The target is an acyl carrier protein from Actinomycetes.

Target sequence: MNTPWDSRFEALVMRHVELGRDGGLRPDDDLLSHGLDSIAIVELVVSLEETYGIEIPDERLSQQSFTTPGVLWSVVSGLLRPETSREGVA

Starting nanobody (VHH), numbered sequentially along the chain: QVQLVESGGGLVQAGGSLRLSCAASGFVSSIRLMAWFRRAPGKEREFVAAINTRYDMTFYTDSVKGRFTISRDHAKNTVSLQMNSLRPEDTAVYYCAALAVRRVGGRKILIDYWGQGTRVTVSA

Predicted complex (target, then binder):
Amino acid sequence: MNTPWDSRFEALVMRHVELGRDGGLRPDDDLLSHGLDSIAIVELVVSLEETYGIEIPDERLSQQSFTTPGVLWSVVSGLLRPETSREGVA
Amino acid sequence: QVQLVESGGGLVQAGGSLRLSCAASGFVSSIRLMAWFRRAPGKEREFVAAINTRYDMTFYTDSVKGRFTISRDHAKNTVSLQMNSLRPEDTAVYYCAALAVRRVGGRKILIDYWGQGTRVTVSA
């Protein structure tokens, strides 16, 4: 099944939750009920910022942002920018 | 550096209330989470409650839900734990903790800071 995210997002989220099933991360998994606690949220946000080269503004994050991978990915992906005109070109 | 100082511990009878405070100083703008942990005699340190400093999200271990309230005074960089309906099993040394972001070598890392603890004794 194709997900909207790459393997890096999935690996980061999966480090902090216990889904109790086989298979990968689904957009509607309930993260808060499966182990995403207060410390894990801080760790995950920092890891996402470093991995994707983004700085997530406070107003983009709320308890709702961490309910499912789909919502969390929408926050992260909304901040992704392609490199500007200097991307890999002289 | 972040420094944490707890206060408010003491002896209280079962059913009573106590309010712990934790004052943070130093590089407080780096703090992302403030929390209370406790260690009962002969037991491992356990999580009690936390508050996220950016969004004021609060978290509690199940055994204290409805009895304990964590709150934050932004102006004084202080987190408090209001403990109501205390039970003898709440007897422990309570530690304030902070999880802070530091940039080292161009990358962010998380560093935890701990207070020295404040003793709470709940008598039957």
């Amino acid at each position: 099944m194709n997900t909207p995210w790459d393997s890096r997002f999935e690996a980061l989220v999966m480090r902090h939750v216990e889904l109790g099933r086989d298979g990968g991360l689904r957009p509607d998994d309930d993260l808060l009920s499966h182990g995403l606690d207060s410390i894990a949220i801080v760790e995950l946000v920092v890891s996402l910022e470093e991995t994707y080269g983004i700085e997530i503004p406070d107003e983009r994050l709320s308890q709702q942002s961490f309910t499912t991978p789909g919502v969390l990915w929408s926050v992260v992906s909304g901040l992704l920018r392609p490199e500007t005109s200097r991307e890999g070109v002289a | 550096q972040v420094q944490l100082v707890e206060s408010g511990g003491g002896l209280v009878q079962a059913g009573g209330s106590l309010r712990l405070s934790c004052a943070a100083s130093g590089f407080v703008s780096s703090i992302r989470l403030m929390a209370w942990f406790r260690r009962a005699p002969g037991k491992e340190r356990e999580f009690v409650a936390a508050i996220n400093t950016r969004y004021d999200m609060t978290f509690y271990t199940d055994s204290v839900k409805g009895r304990f309230t964590i709150s934050r005074d932004h102006a004084k960089n202080t987190v408090s734990l209001q403990m109501n309906s205390l039970r003898p099993e709440d007897t422990a040394v309570y530690y304030c903790a902070a999880l802070a972001v530091r940039r080292v070598g161009g990358r962010k890392i998380l560093i935890d800071y701990w207070g020295q603890g404040t003793r709470v004794t709940v008598s039957a």

All structures and binding outcomes here are computed predictions rather than measurements.

## Variant 1

In the binder's CDR2, Met57 packs against target Ile41 and Gln63, and Phe59 against target Asp37, Ser38 and Ile41. CDR3 Gly106 grazes target Glu50. Is M57G/F59L/G106A predicted to bind worse than the starting design?

Yes, far worse, with no reliable bound arrangement. Shrinking both CDR2 side chains may remove too much packing. The start remains the template, the best design so far.

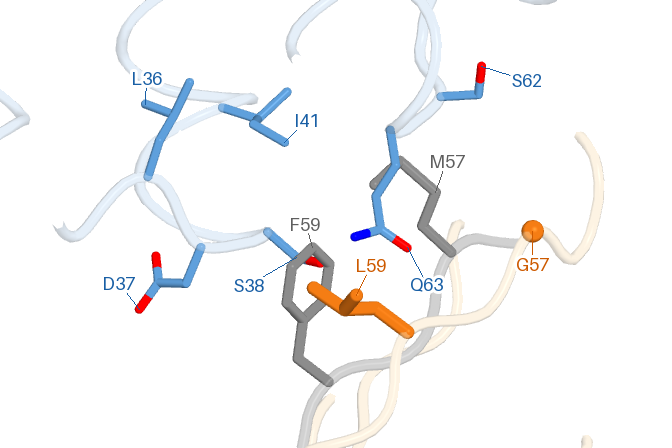
F59L and M57G are shown near target Asp37, Ser38, Ile41 and Gln63, with old side chains gray, new ones orange and target residues blue. Each close-up shows one of several predicted models, with close polar atoms joined by dashes; some don't hold up in repeat predictions, and the text doesn't count them.

## Variant 2

Binder Arg54 forms a salt bridge with target Asp58 and a hydrogen bond to the target's Ile56 backbone. Its neighbour Tyr55 rests on target Leu61. Is R54T/Y55I an upgrade?

Yes, it is a predicted upgrade and becomes the template. Thr54 contacts target Asp58 and Leu61, Ile55 reaches target Leu61, Ser62 and Phe66, and binder Arg103 gains a salt bridge with target Glu55. A better nonpolar fit may outweigh the lost Arg54 bonds, though neither substitution is tested alone.

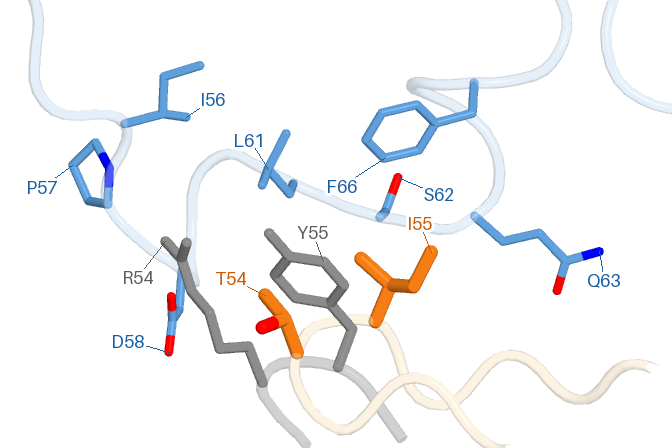
Y55I and R54T appear beside target Asp58, Leu61, Ser62 and Phe66.

## Variant 3

In CDR3, Leu99 contacts target Val42, Val101 brushes target Val46, and Leu110 lies against target Val42 and Glu43. Where does L99E/V101P/L110I belong: stronger binder, weaker binder or no change?

It is a much weaker predicted binder and cannot be placed with confidence. A charge beside nonpolar target Val42 may be costly, and proline could distort the loop.

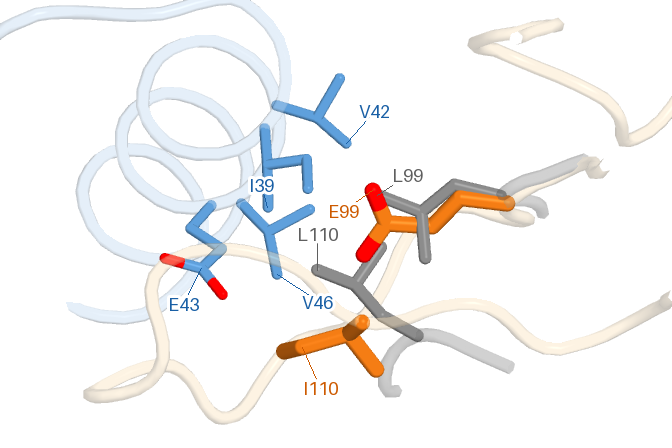
L110I and L99E are overlaid on the template's pose near target Val42, Glu43 and Val46.

## Variant 4

Binder Thr54 touches target Asp58 and Leu61, Phe59 covers target Asp37, Ser38 and Ile41, and Arg107 skims target Glu50. How should T54S/F59Y/R107N affect complex formation?

Complex formation is predicted to be strongly disfavoured, with no dependable pose. The CDR2 substitutions are chemically modest, and the contacts do not explain so large a loss.

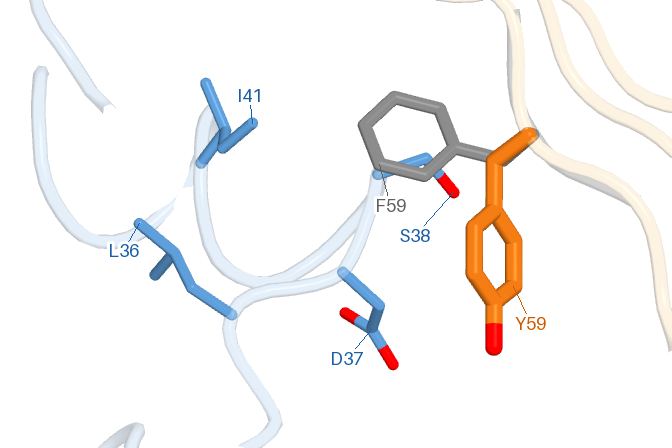
F59Y is superimposed on the template's pose beside target Asp37, Ser38 and Ile41.

## Variant 5

Binder Leu99 and Leu110 meet target Val42, with Leu110 also on target Glu43. Binder Lys108 forms salt bridges with target Glu49 and Glu55 and lies against Glu50. What happens to binding with L99Y/K108Y/L110K?

Predicted binding falls sharply, and the complex is uncertain. Losing the salt bridges while disturbing the leucine packing is a plausible cause.

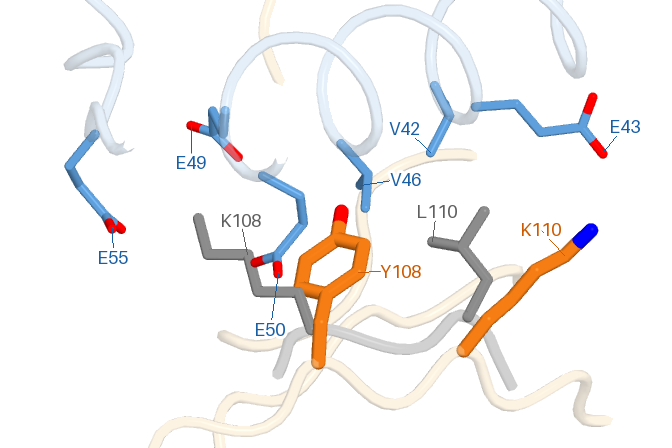
K108Y and L110K are laid onto the template's pose near target Val42, Glu43, Glu49 and Glu55.

## Variant 6

CDR1 Arg32 leans on target Val42. Binder Ile55 contacts target Leu61, Ser62 and Phe66, and Lys108 pairs with target Glu49 and Glu55. Is R32F/I55F/K108Y worse than the template?

Yes, it is predicted to be much worse, without a trustworthy binding mode. Removing two positive charges probably reduces attraction to this acidic surface, and the rings may crowd it.

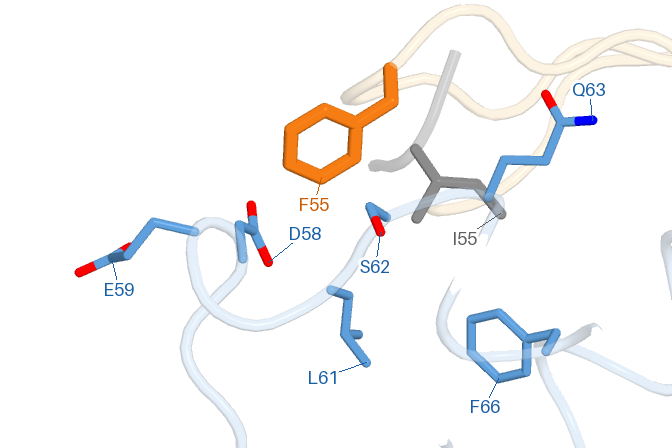
I55F is overlaid on the template's pose by target Leu61, Ser62 and Phe66.

## Variant 7

CDR1 Leu33 sits against target Ser38 and Ile39. Binder Phe59 covers target Asp37, Ser38 and Ile41, while Gly106 just reaches target Glu50. Is L33F/F59I/G106Q an upgrade?

No, it is a large predicted downgrade, and no convincing complex emerges. The reshaped side chains may fit poorly around target Ser38.

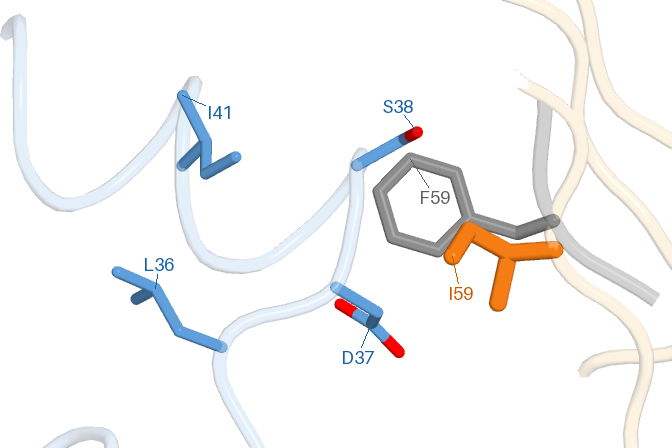
F59I is shown with target Leu36, Asp37, Ser38 and Ile41.

## Variant 8

Binder Thr54 meets target Asp58 and Leu61, Ile55 meets target Leu61, Ser62 and Phe66, and Arg103 pairs with target Glu55. Does T54R/I55W/R103K give a stronger binder, a weaker one or no change?

It gives a weaker predicted binder. Arg54 regains its bonds to target Asp58 and Ile56, and Trp55 adds target Ile41, but Lys103 hardly reaches target Glu55. The lost salt bridge, the extra CDR2 bulk or both could be responsible.

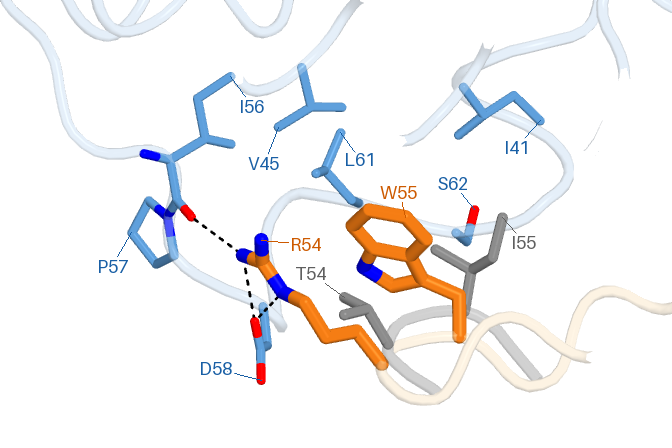
I55W and T54R appear among target Ile41, Ile56, Asp58 and Leu61.

## Variant 9

Binder Ala50, in CDR2, lightly touches target Ser38, as binder Val101 does target Val46. What is the effect of A50G/V101P on complex formation?

It is predicted to be heavily disfavoured. Gly50 has no lasting contact, while Pro101 packs against target Val46. Binder Arg32 gains a salt bridge with target Glu49, and Ile55 trades target Leu61 for Ile41. Binder Leu33 loses target Ser38, and Thr54 loses target Asp58. These scattered shifts suggest that altered backbone flexibility changes how the binder sits.

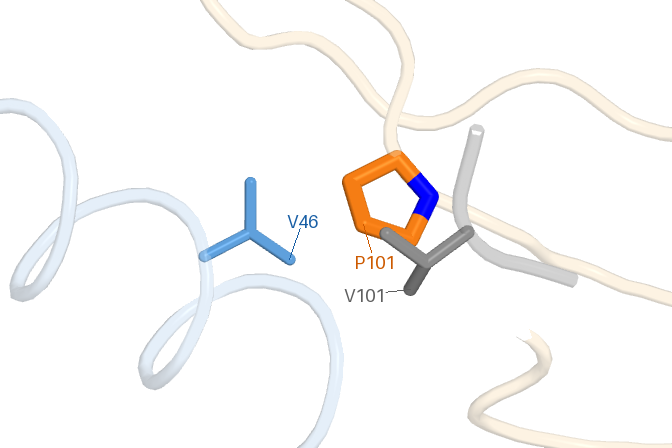
V101P is shown next to target Val46.

## Variant 10

Binder Thr54 and Ile55 together cover target Asp58, Leu61, Ser62 and Phe66. What happens to binding if T54R/I55W is introduced?

Predicted binding decreases. Arg54 forms salt bridges with target Glu49 and Asp58 and bonds to the Ile56 backbone. Trp55 lies on target Val45, Asp58 and Leu61. Binder Leu33 gains target Val42, and Met57 loses target Leu32. The pair is unfavourable even without R103K, perhaps because its bulk outweighs the added bonds.

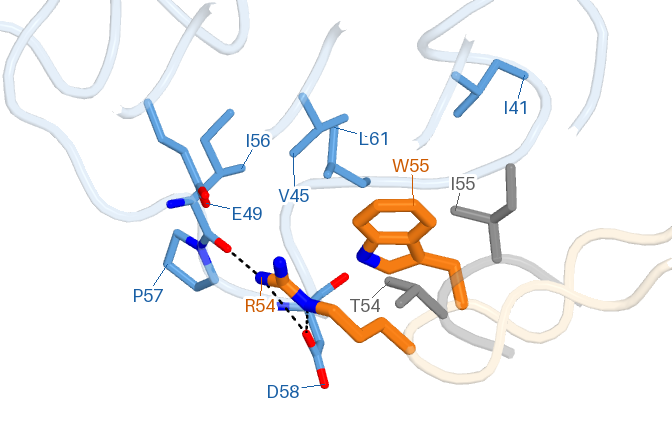
I55W and T54R are drawn with target Val45, Glu49, Asp58 and Leu61.

## Variant 11

Binder Ile55 rests on target Leu61, Ser62 and Phe66, and Leu99 on target Val42, while Lys108 pairs with target Glu49 and Glu55. Does I55N/L99F/K108N bind worse than the template?

Yes, its computed binding is far worse, and its position on the target is unresolved. The asparagines probably sacrifice both nonpolar packing and charge pairing.

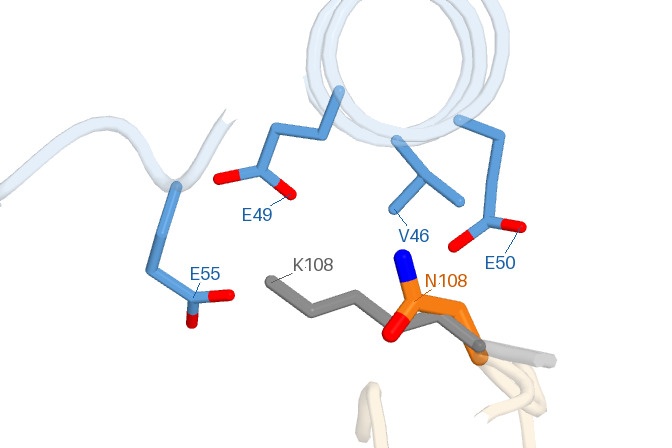
K108N is superimposed on the template's pose near target Glu49, Glu50 and Glu55.

## Variant 12

Binder Leu33 touches target Ser38 and Ile39, and binder Phe59 touches target Asp37, Ser38 and Ile41. Is L33H/F59H an upgrade?

No, it is a steep predicted downgrade with no reliable docking. The polar histidine rings may give up packing without having the geometry for useful hydrogen bonds.

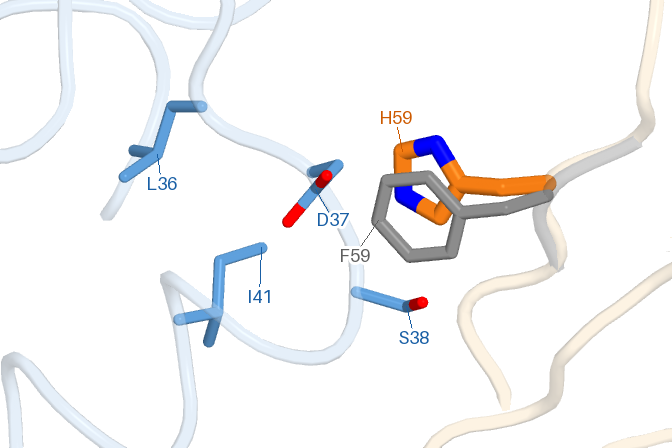
F59H is laid onto the template's pose beside target Asp37, Ser38 and Ile41.

## Variant 13

Binder Arg32 contacts target Val42, and binder Arg103 forms a salt bridge with target Glu55. Is R32I/R103H stronger, weaker or unchanged as a binder?

It is predicted to be much weaker, with no well-defined complex. Isoleucine is uncharged and histidine mostly so, which likely lessens attraction to the acidic target.

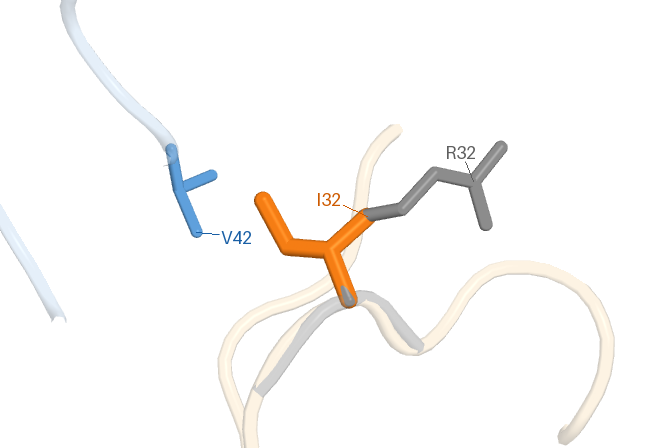
R32I is overlaid on the template's pose next to target Val42.

## Variant 14

Binder Met57 lies against target Leu32 and Gln63, while binder Arg107 grazes target Glu50. How should M57H/R107H affect complex formation?

It is predicted to be greatly disfavoured, and the bound geometry is uncertain. Histidine may be a poor stand-in for flexible, nonpolar methionine, and the lost positive charge could contribute.

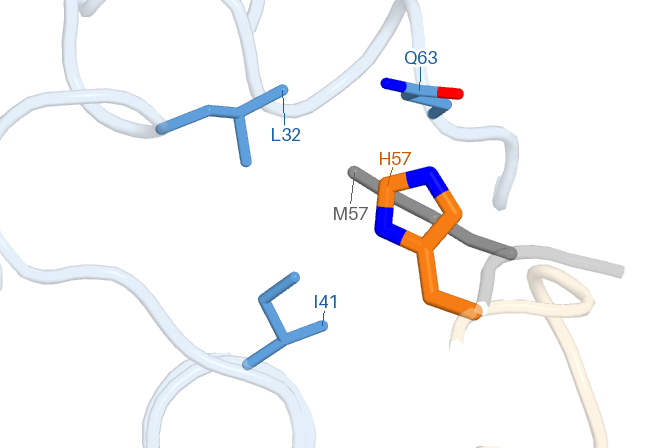
M57H appears with target Leu32, Ile41 and Gln63.

## Variant 15

Binder Leu33 and Phe59 pack around target Ser38, and binder Lys108 pairs with target Glu49 and Glu55. What happens to binding with L33Q/F59T/K108N?

Modelled binding decreases. Gln33 hydrogen-bonds to target Ser38 and the Ile39 backbone, and Thr59 to the target's Ser38 backbone. Binder Asn52, Ile55 and Met57 gain contacts nearby. Asn108 contacts target Val46 and Glu50 but forms no salt bridges, and binder Leu110 leaves target Val42 and Glu43. The CDR3 losses seem to outweigh the new hydrogen bonds.

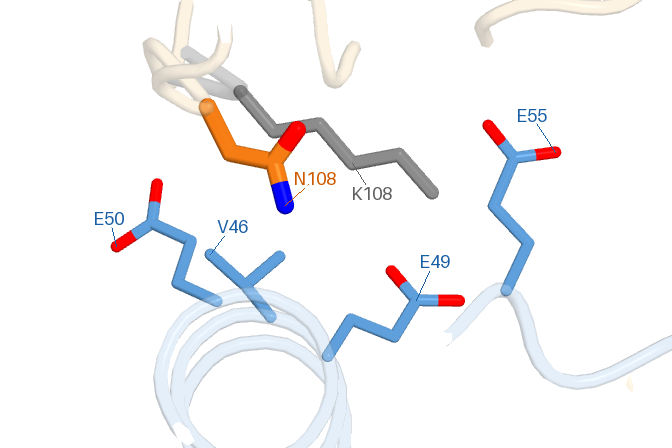
K108N is shown near target Val46, Glu49, Glu50 and Glu55.

## Variant 16

Binder Leu33 meets target Ser38 and Ile39. In CDR2, Asn52 brushes target Ile41 and Val42, and Ile55 sits on target Leu61, Ser62 and Phe66. Is L33F/N52Q/I55T worse than the template?

Yes, it is predicted to be far worse and lacks a credible pose. Larger residues at binder positions 33 and 52 may crowd each other, while threonine offers less nonpolar surface at 55.

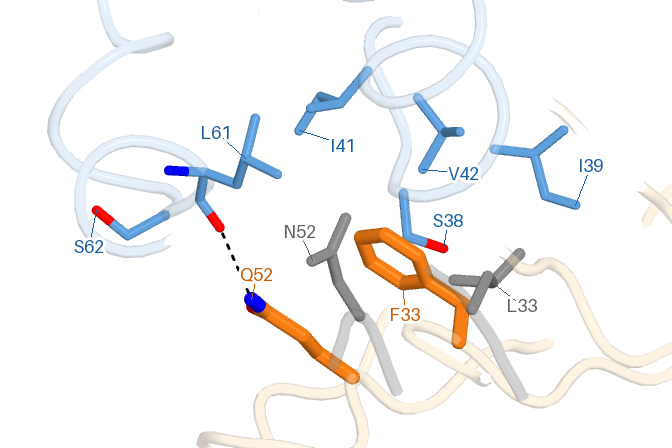
L33F and N52Q appear beside target Ser38, Ile39, Ile41 and Val42.

## Variant 17

Binder Asn52 only skims target Ile41 and Val42, Thr54 contacts target Asp58 and Leu61, and Gly106 just reaches target Glu50. Is N52F/T54N/G106E an upgrade?

Yes, it is a predicted upgrade and takes over as the template. Phe52 packs against target Ser38, Ile41 and Val42, Asn54 hydrogen-bonds to target Asp58, and binder Val101 settles on target Val46. Glu106 makes no stable contact, so the gain plausibly comes from CDR2, although no substitution is isolated.

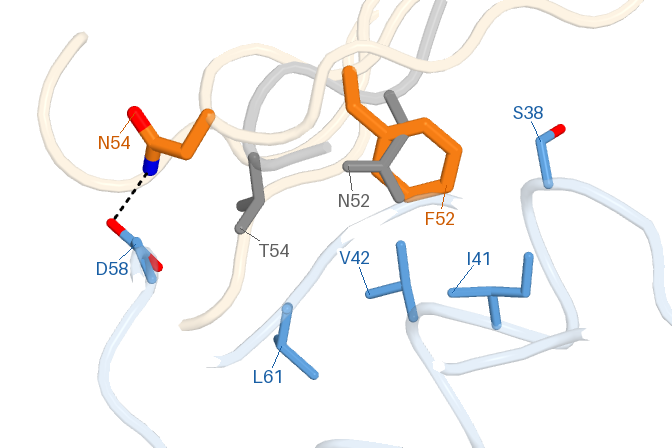
N52F and T54N are drawn with target Ser38, Ile41, Val42 and Asp58.

## Variant 18

Binder Leu33, Phe52 and Phe59 all press on target Ser38 and between them cover target Asp37, Ile39, Ile41 and Val42. Does L33V/F52N/F59N give a stronger binder, a weaker one or no change?

It gives a stronger predicted binder and becomes the template. Asn52 and Asn59 each hydrogen-bond to the side chain and backbone of target Ser38, while Val33 keeps target Ile39. Binder Ile55 gains target Ile41, Met57 trades target Gln63 for Asp37, and Lys108 loses packing on target Val46 and a backbone hydrogen bond to Glu50. Small amides acting together appear to suit this serine better than rings do, perhaps with valine making room.

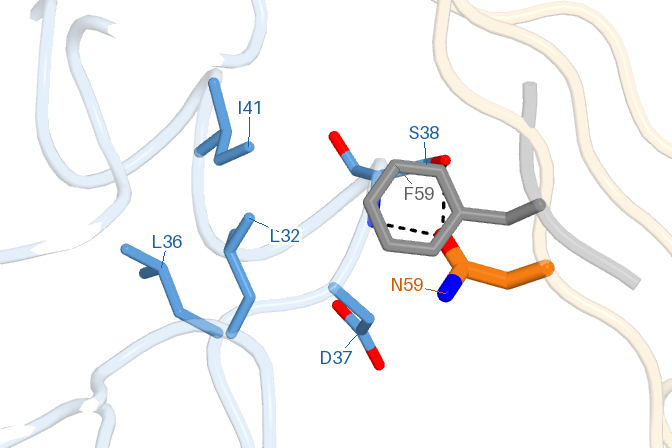
F59N is shown among target Leu32, Asp37, Ser38 and Ile41.

## Variant 19

Binder Ile55 nestles against target Ile41, Leu61, Ser62 and Phe66, and binder Arg103 pairs with target Glu55. What happens to binding if I55Q/R103K is introduced?

Predicted binding drops steeply, so the template stays. Gln55 turns to target Asp58 and bonds to its backbone, while Lys103 holds no steady contact. Binder Asn52 loses target Ser38, although binder Val33, Asn54 and Met57 gain packing. Vacating the nonpolar patch and breaking the salt bridge probably both matter.

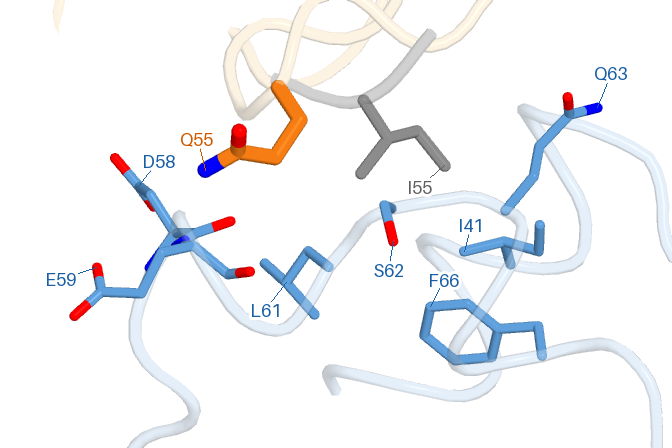
I55Q appears with target Ile41, Asp58, Leu61 and Phe66.

## What the target wants

The best design is variant 18, predicted to bind far better than the start. It carries the net substitutions L33V/R54N/Y55I/F59N/G106E.

Final sequence: QVQLVESGGGLVQAGGSLRLSCAASGFVSSIRVMAWFRRAPGKEREFVAAINTNIDMTNYTDSVKGRFTISRDHAKNTVSLQMNSLRPEDTAVYYCAALAVRRVGERKILIDYWGQGTRVTVSA

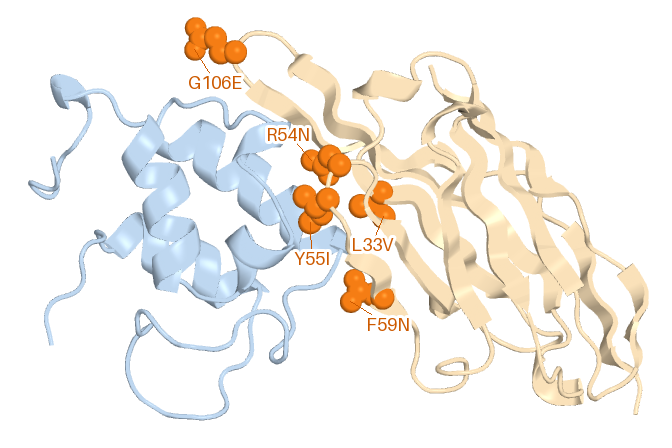
The whole final complex shows the target in pale blue and the binder in pale orange, with side chains that differ from the start as orange spheres.

In CDR2, the predictions favour a compact nonpolar side chain, Ile55, against target Ile41, Leu61 and Phe66, with flexible Met57 on target Leu32, Asp37 and Ile41. Around these they favour small hydrogen-bonding amides: binder Asn52 and Asn59 at target Ser38, and binder Asn54 at target Asp58.

Along the target helix, the favoured binder packs Val33 on target Ile39, Arg32 and Leu99 on target Val42, Leu110 on target Glu43, and Val101 on target Val46. The acidic patch appears to call for positive charge in CDR3, where Arg103, Arg107 and Lys108 pair with target Glu55, Glu50 and Glu49, respectively.

The predictions disfavour variants that put polar or bulky aromatic residues at binder position 55, put rings at 33, replace Met57, Leu99 or those basic CDR3 residues, or introduce proline at 101. Because every variant combines substitutions, these preferences are inferences from groups of changes.